# An antibody against a halobacterial HTH domain

A tryptophan lies on a strand of the target, an HTH domain-containing protein from Halobacteria, near a tail that runs from charged residues to greasy ones. The binder is an antibody Fv. Every structure and effect on binding here comes from computer prediction, not from laboratory testing.

Target: MDRKQRILQALEDADQPLSTNQVADTVDEHWKSVNDDLHEMLAEGEVAKKELSNRLTWWWDREIPL

Starting design: VH: QVQLQESGPGLVKPSETLSLTCTVSGGSSSSIIKIYGWIRQPPGKGLEWIGSIYNSGFTNYNPSLKSRVTISVDTSKNQFSLKMNSMTAADTAVYYCARADIVKKKIGGKKTTTRKFYWGQGTLVTVSS VL: QSALTQPPSVSGAPGQRVAISCTGSSAFIGPGTYVHWYQQLPRTAPKLLIYGNNKRPSGVPDRFSGSQSGTSASLVITGLQPEDEADYFCQSWDASNLHPVFGTGTKVTVL

Numbering is sequential along each chain. Binder residues are marked VH or VL, and all others, like that tryptophan, Trp59, are the target's. Each step mutates the best design so far and is compared with it.

## The tail and its surroundings

What follows from VH Arg115 to Gln with VL Gly52 to His? The arginine forms salt bridges with Asp61 and Glu63, while the glycine grazes Glu63. Predicted affinity is much lower, and no reliable binding mode emerges. Losing a positive charge beside these acids is a plausible cause, though the histidine may also crowd them.

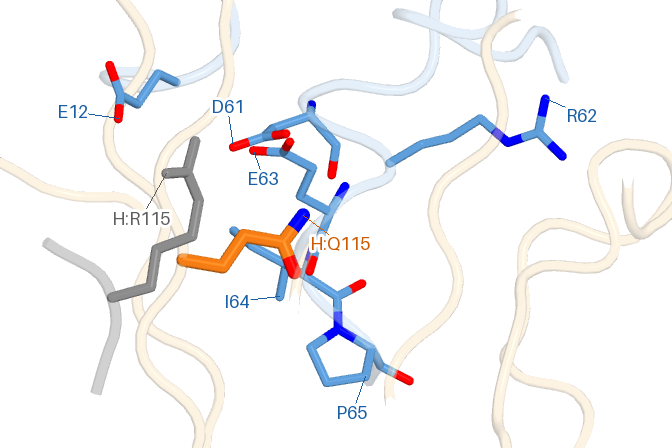
VH Arg115 to Gln, overlaid on the earlier pose near Asp61 and Glu63, with the old side chain gray, the new orange and target residues blue. In every panel, a dashed line is a polar contact in that particular model; the text follows the consensus of the predictions, so the two can differ.

How does VH Arg99 to Tyr fare with VL His36 to Trp? The arginine brushes Leu66, and the histidine rests on Glu63 and Pro65. Predicted affinity is essentially unchanged, so the starting design stays. The tyrosine still only brushes Leu66. The tryptophan adds Ile64, but losses elsewhere, including the VL Lys55 salt bridge to Glu63, may offset that.

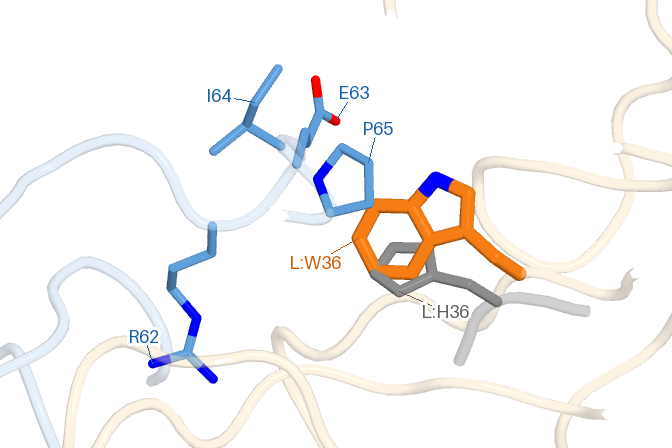
VL His36 to Trp beside Glu63, Ile64 and Pro65, with the old binder overlaid on the new pose.

What about VL Thr33 to Gln and VL Trp93 to Tyr? The threonine skims Arg62, and the tryptophan packs against Trp59 and Ile64. The pair lowers predicted affinity and leaves the placement uncertain. A smaller, more polar ring may cover that hydrophobic surface less well.

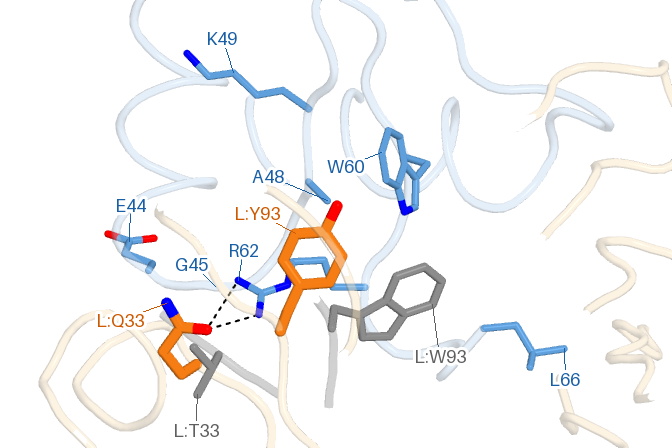
VL Trp93 to Tyr and VL Thr33 to Gln, with Trp60, Arg62 and Leu66 among the residues drawn.

## The Gln16 and Pro17 loop

What does VH Tyr54 to Trp do alongside VH Thr113 to Ser? The tyrosine lies on Gln16 and Pro17, while the threonine has no lasting contact. Predicted affinity stays level, and neither mutation is kept. The larger ring also reaches Trp59 and Ile64, and the serine grazes Trp60. VL Trp93 loses Trp59, however, so one contact may simply replace another.

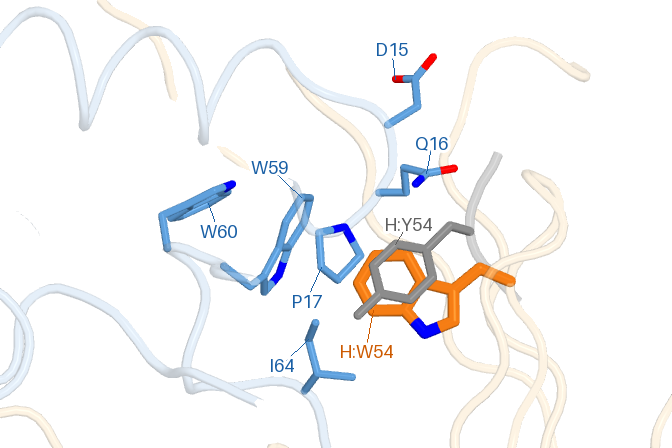
VH Tyr54 to Trp near Gln16, Pro17, Trp59 and Ile64.

Does VH Phe58 to His with VH Arg99 to Met make a difference? The phenylalanine covers Gln16, Pro17 and Leu52, whereas the arginine hardly meets Leu66. Predicted affinity ends up far lower, with no dependable model of the complex. Polar histidine probably suits this largely nonpolar patch poorly, although the methionine may contribute.

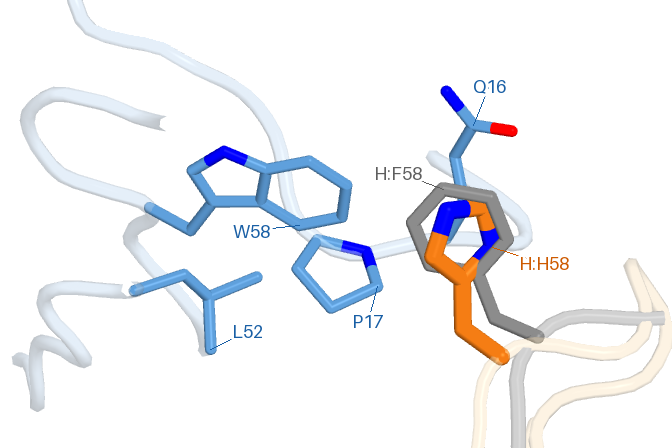
VH Phe58 to His beside Gln16, Pro17 and Leu52.

What happens with VH Tyr54 to Arg and VH Asn60 to Asp? The tyrosine packs against Gln16 and Pro17, and the asparagine hydrogen-bonds to Lys50. Lower predicted affinity results, and the binder's position is unresolved. Aspartate could in principle pair with Lys50, so suspicion falls on exchanging a ring for a charge beside Pro17.

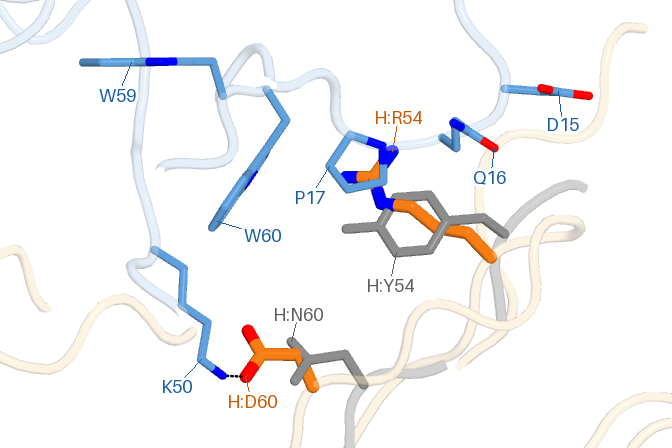
VH Tyr54 to Arg and VH Asn60 to Asp, near Gln16, Pro17 and Lys50.

## The VL loops around Arg62 and Leu66

Where do VH Lys34 to Met and VL Gly32 to Tyr lead? The lysine makes no consistent contact, but the glycine's backbone hydrogen-bonds to Arg62. The variant has lower predicted affinity and no trustworthy pose. A bulky ring may disturb a close backbone approach that glycine allows.

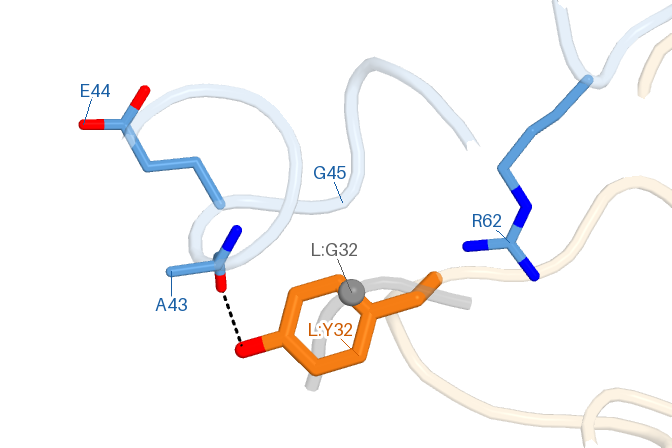
VL Gly32 to Tyr near Glu44, Gly45 and Arg62.

And VL Asn97 to Ser with VL Pro100 to Leu? The asparagine just reaches Lys50, and the proline sits against Leu66. Predicted affinity comes out lower, without a settled pose to explain it. Proline's rigid ring may help shape CDR-L3 around the target's last residue. The starting design remains the best design so far.

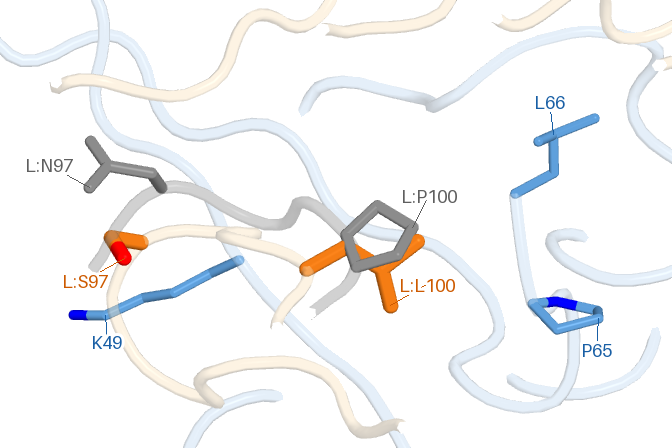
VL Pro100 to Leu and VL Asn97 to Ser, with Lys49, Pro65 and Leu66.

## Trp59, Trp60 and their neighbors

What comes of VH Tyr54 to Phe and VH Thr113 to Val? The tyrosine rests on Gln16 and Pro17, and the threonine has no regular partner. Predicted affinity is higher, and both mutations carry forward. Phenylalanine keeps the old contacts and adds Trp59, valine packs against Trp60, and VH Lys104 gains a hydrogen bond to the Ala14 backbone. Both mutations remove a hydroxyl, which likely suits these aromatic surfaces, but their shares cannot be separated.

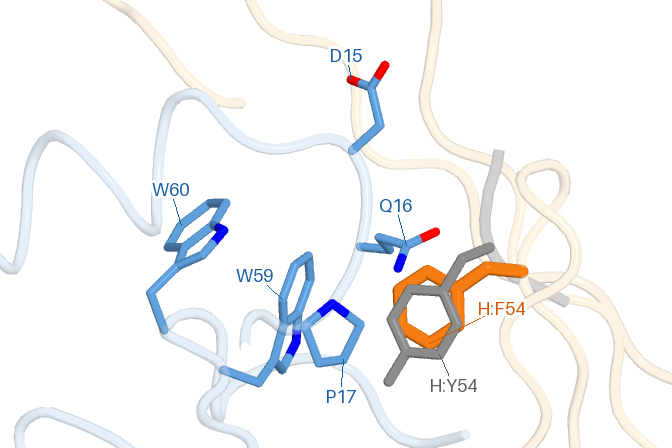
VH Tyr54 to Phe beside Gln16, Pro17 and Trp59.

How do VH Phe58 to Ser and VH Phe117 to Ile compare? The first ring covers Gln16, Pro17 and Leu52, and the second covers Ile64 and Pro65. Together the mutations give lower predicted affinity. Serine makes no stable contact, while isoleucine trades Ile64 for Leu66. Leaving the Leu52 patch without that cover probably costs something.

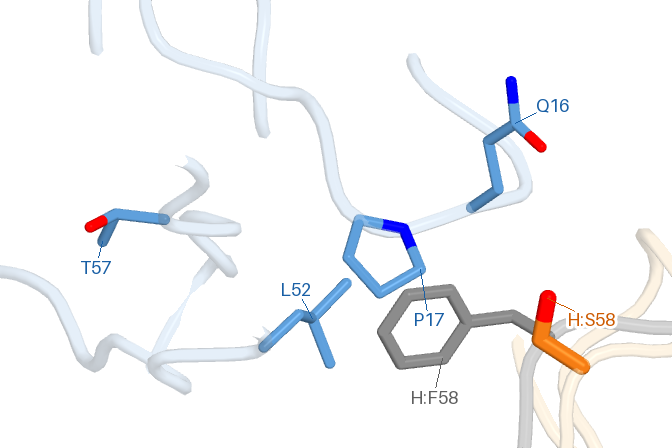
VH Phe58 to Ser near Gln16, Pro17 and Leu52.

What is the effect of VL Tyr34 to Asn with VL Gly52 to Met? The tyrosine lies along Arg62 and Glu63, and the glycine grazes Glu63. Here predicted affinity is lower. Methionine packs against Glu63, but asparagine hardly reaches either residue, and VL His36 loses its packing there. A broad ring seems to fit these long side chains better than a short amide.

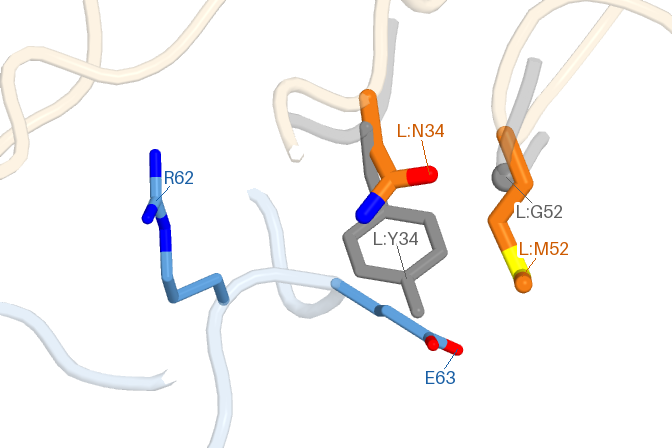
VL Tyr34 to Asn and VL Gly52 to Met, beside Arg62 and Glu63.

What if VH Lys104 to His accompanies VL Pro31 to Ser? The lysine hydrogen-bonds to the backbone of Glu12 and Ala14, while the proline skims Gly45. Predicted affinity is lower for this pair. Histidine packs against Glu12 and Trp60 without those bonds, and serine drifts out of contact. Lysine's reach and charge likely suit the backbone carbonyls near this helix end.

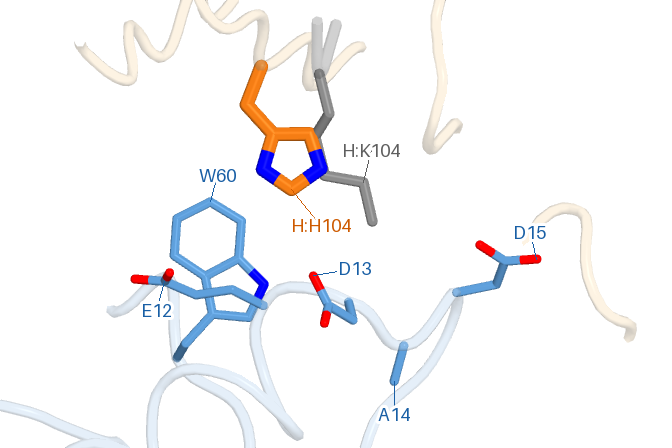
VH Lys104 to His near Glu12, Ala14 and Trp60.

## The strand through Lys50 and Leu52

How does VH Phe54 to Arg with VH Asn60 to Asp play out on this background? The phenylalanine touches Gln16, Pro17 and Trp59, and the asparagine hydrogen-bonds to Lys50. Predicted affinity is much lower. Aspartate forms a salt bridge with Lys50 and touches Leu52, but arginine loses Gln16, and the VH Ser56 hydrogen bond to Gln16 disappears. As before, a charge against Pro17 and Trp59 looks the likelier problem.

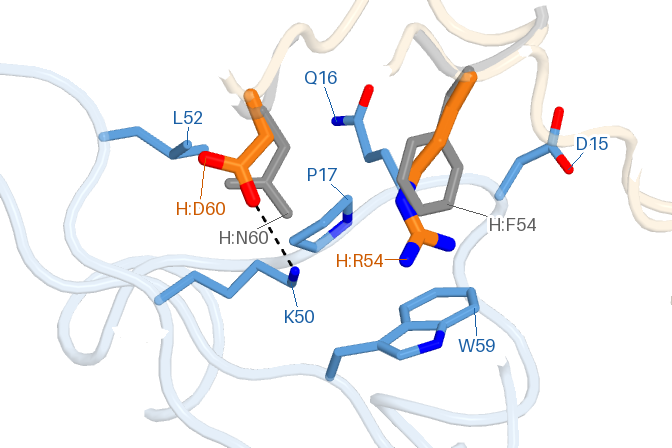
VH Phe54 to Arg and VH Asn60 to Asp, with Pro17, Lys50, Leu52 and Trp59.

What do VH Phe58 to Arg and VL His36 to Trp produce? The phenylalanine covers Gln16, Pro17 and Leu52, while the histidine packs against Glu63 and Pro65 and bonds to the Glu63 backbone. The result is far lower predicted affinity. The binder shifts, with arginine pairing with Glu44 and Glu46 close to the like-charged Lys4. Tryptophan spans Arg62 through Pro65 without the backbone bond. It was tolerated in an earlier pair, which casts more suspicion on arginine leaving the nonpolar patch.

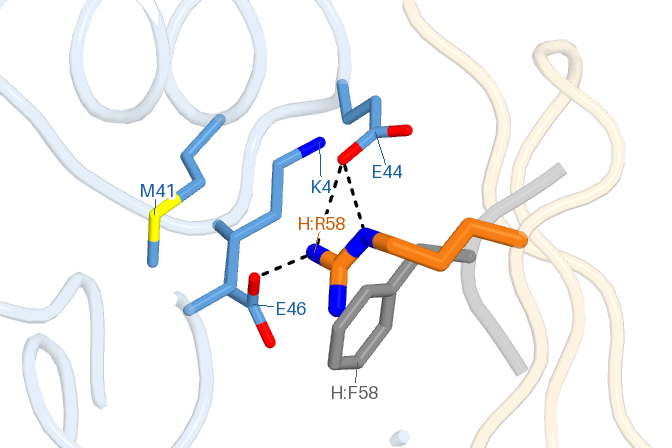
VH Phe58 to Arg near Lys4, Glu44 and Glu46, with the old binder overlaid on the new pose.

What about VH Phe58 to Leu with VH Thr59 to Ser? The ring lies on Gln16, Pro17 and Leu52, and the threonine has no persistent contact. This variant has higher predicted affinity and becomes the best design so far. Leucine keeps Gln16 and Leu52, serine makes backbone hydrogen bonds with Ser53, and VH Phe54 trades Gln16 for Leu52. A smaller, still hydrophobic side chain may let the backbones approach, though neither mutation is tested alone.

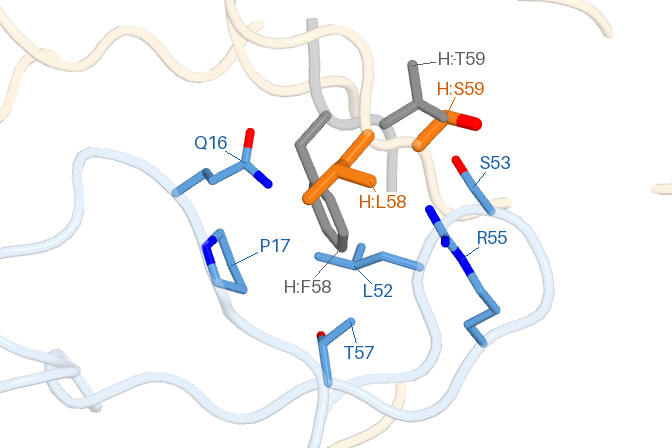
VH Phe58 to Leu and VH Thr59 to Ser, beside Gln16, Leu52 and Ser53.

What happens when VH Asn60 to Asp joins VL Leu98 to Phe? The asparagine now bonds to the Glu51 backbone, and the leucine lies along Lys49, Lys50 and Glu51. Predicted affinity is higher, so both are kept. Aspartate packs against Leu52. Phenylalanine reaches Leu42, Ala48 and Arg62, with a backbone hydrogen bond to Lys50, and may fill that space better. Aspartate is evidently acceptable here, but whether it helps is unclear.

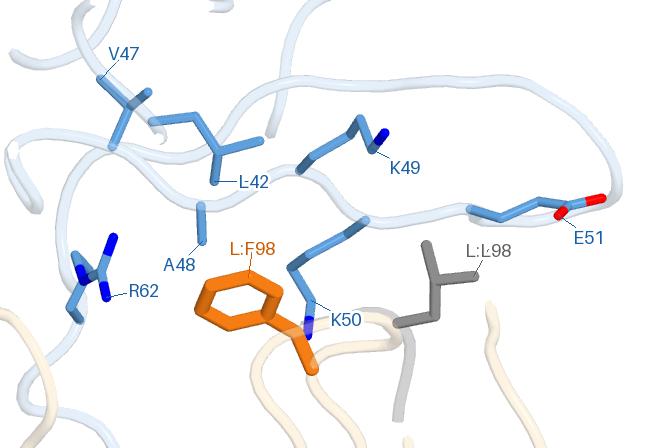
VL Leu98 to Phe among Leu42, Ala48, Lys50 and Arg62.

## The whole interface

The best design overall carries VH Phe54, Leu58, Ser59, Asp60 and Val113, plus VL Phe98. Its predicted affinity is much higher than the starting design's, and its interface is modelled with confidence.

Final design: VH: QVQLQESGPGLVKPSETLSLTCTVSGGSSSSIIKIYGWIRQPPGKGLEWIGSIFNSGLSDYNPSLKSRVTISVDTSKNQFSLKMNSMTAADTAVYYCARADIVKKKIGGKKTVTRKFYWGQGTLVTVSS VL: QSALTQPPSVSGAPGQRVAISCTGSSAFIGPGTYVHWYQQLPRTAPKLLIYGNNKRPSGVPDRFSGSQSGTSASLVITGLQPEDEADYFCQSWDASNFHPVFGTGTKVTVL

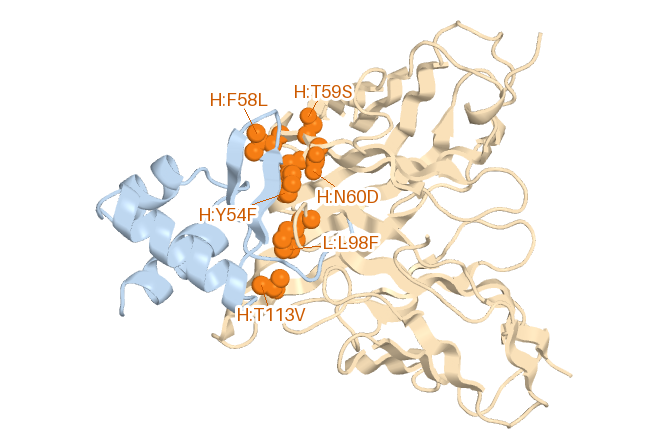
The final complex, with the target pale blue, the binder pale orange and side chains that differ from the start as orange spheres.

The predictions favor nonpolar cover for Pro17, Leu52 and Trp59 from VH Phe54 and VH Leu58, and for Trp60 from VH Val113. They favor a ring at VL 98 against Leu42 and Ala48, and a small residue at VH 59 bonding to Ser53. Along the tail, they favor VH Arg115 facing Asp61 and Glu63, VL Tyr34 over Arg62, and VH Phe117, VL Trp93 and VL Pro100 around Ile64 to Leu66. VH Lys104 supplies a long hydrogen-bond donor for the Glu12 backbone.

They disfavor arginine at VH 54, polar or charged side chains at VH 58, and bulk at VL Gly32 or VL Gly52. Because every mutation comes in a pair, each of these preferences is an inference.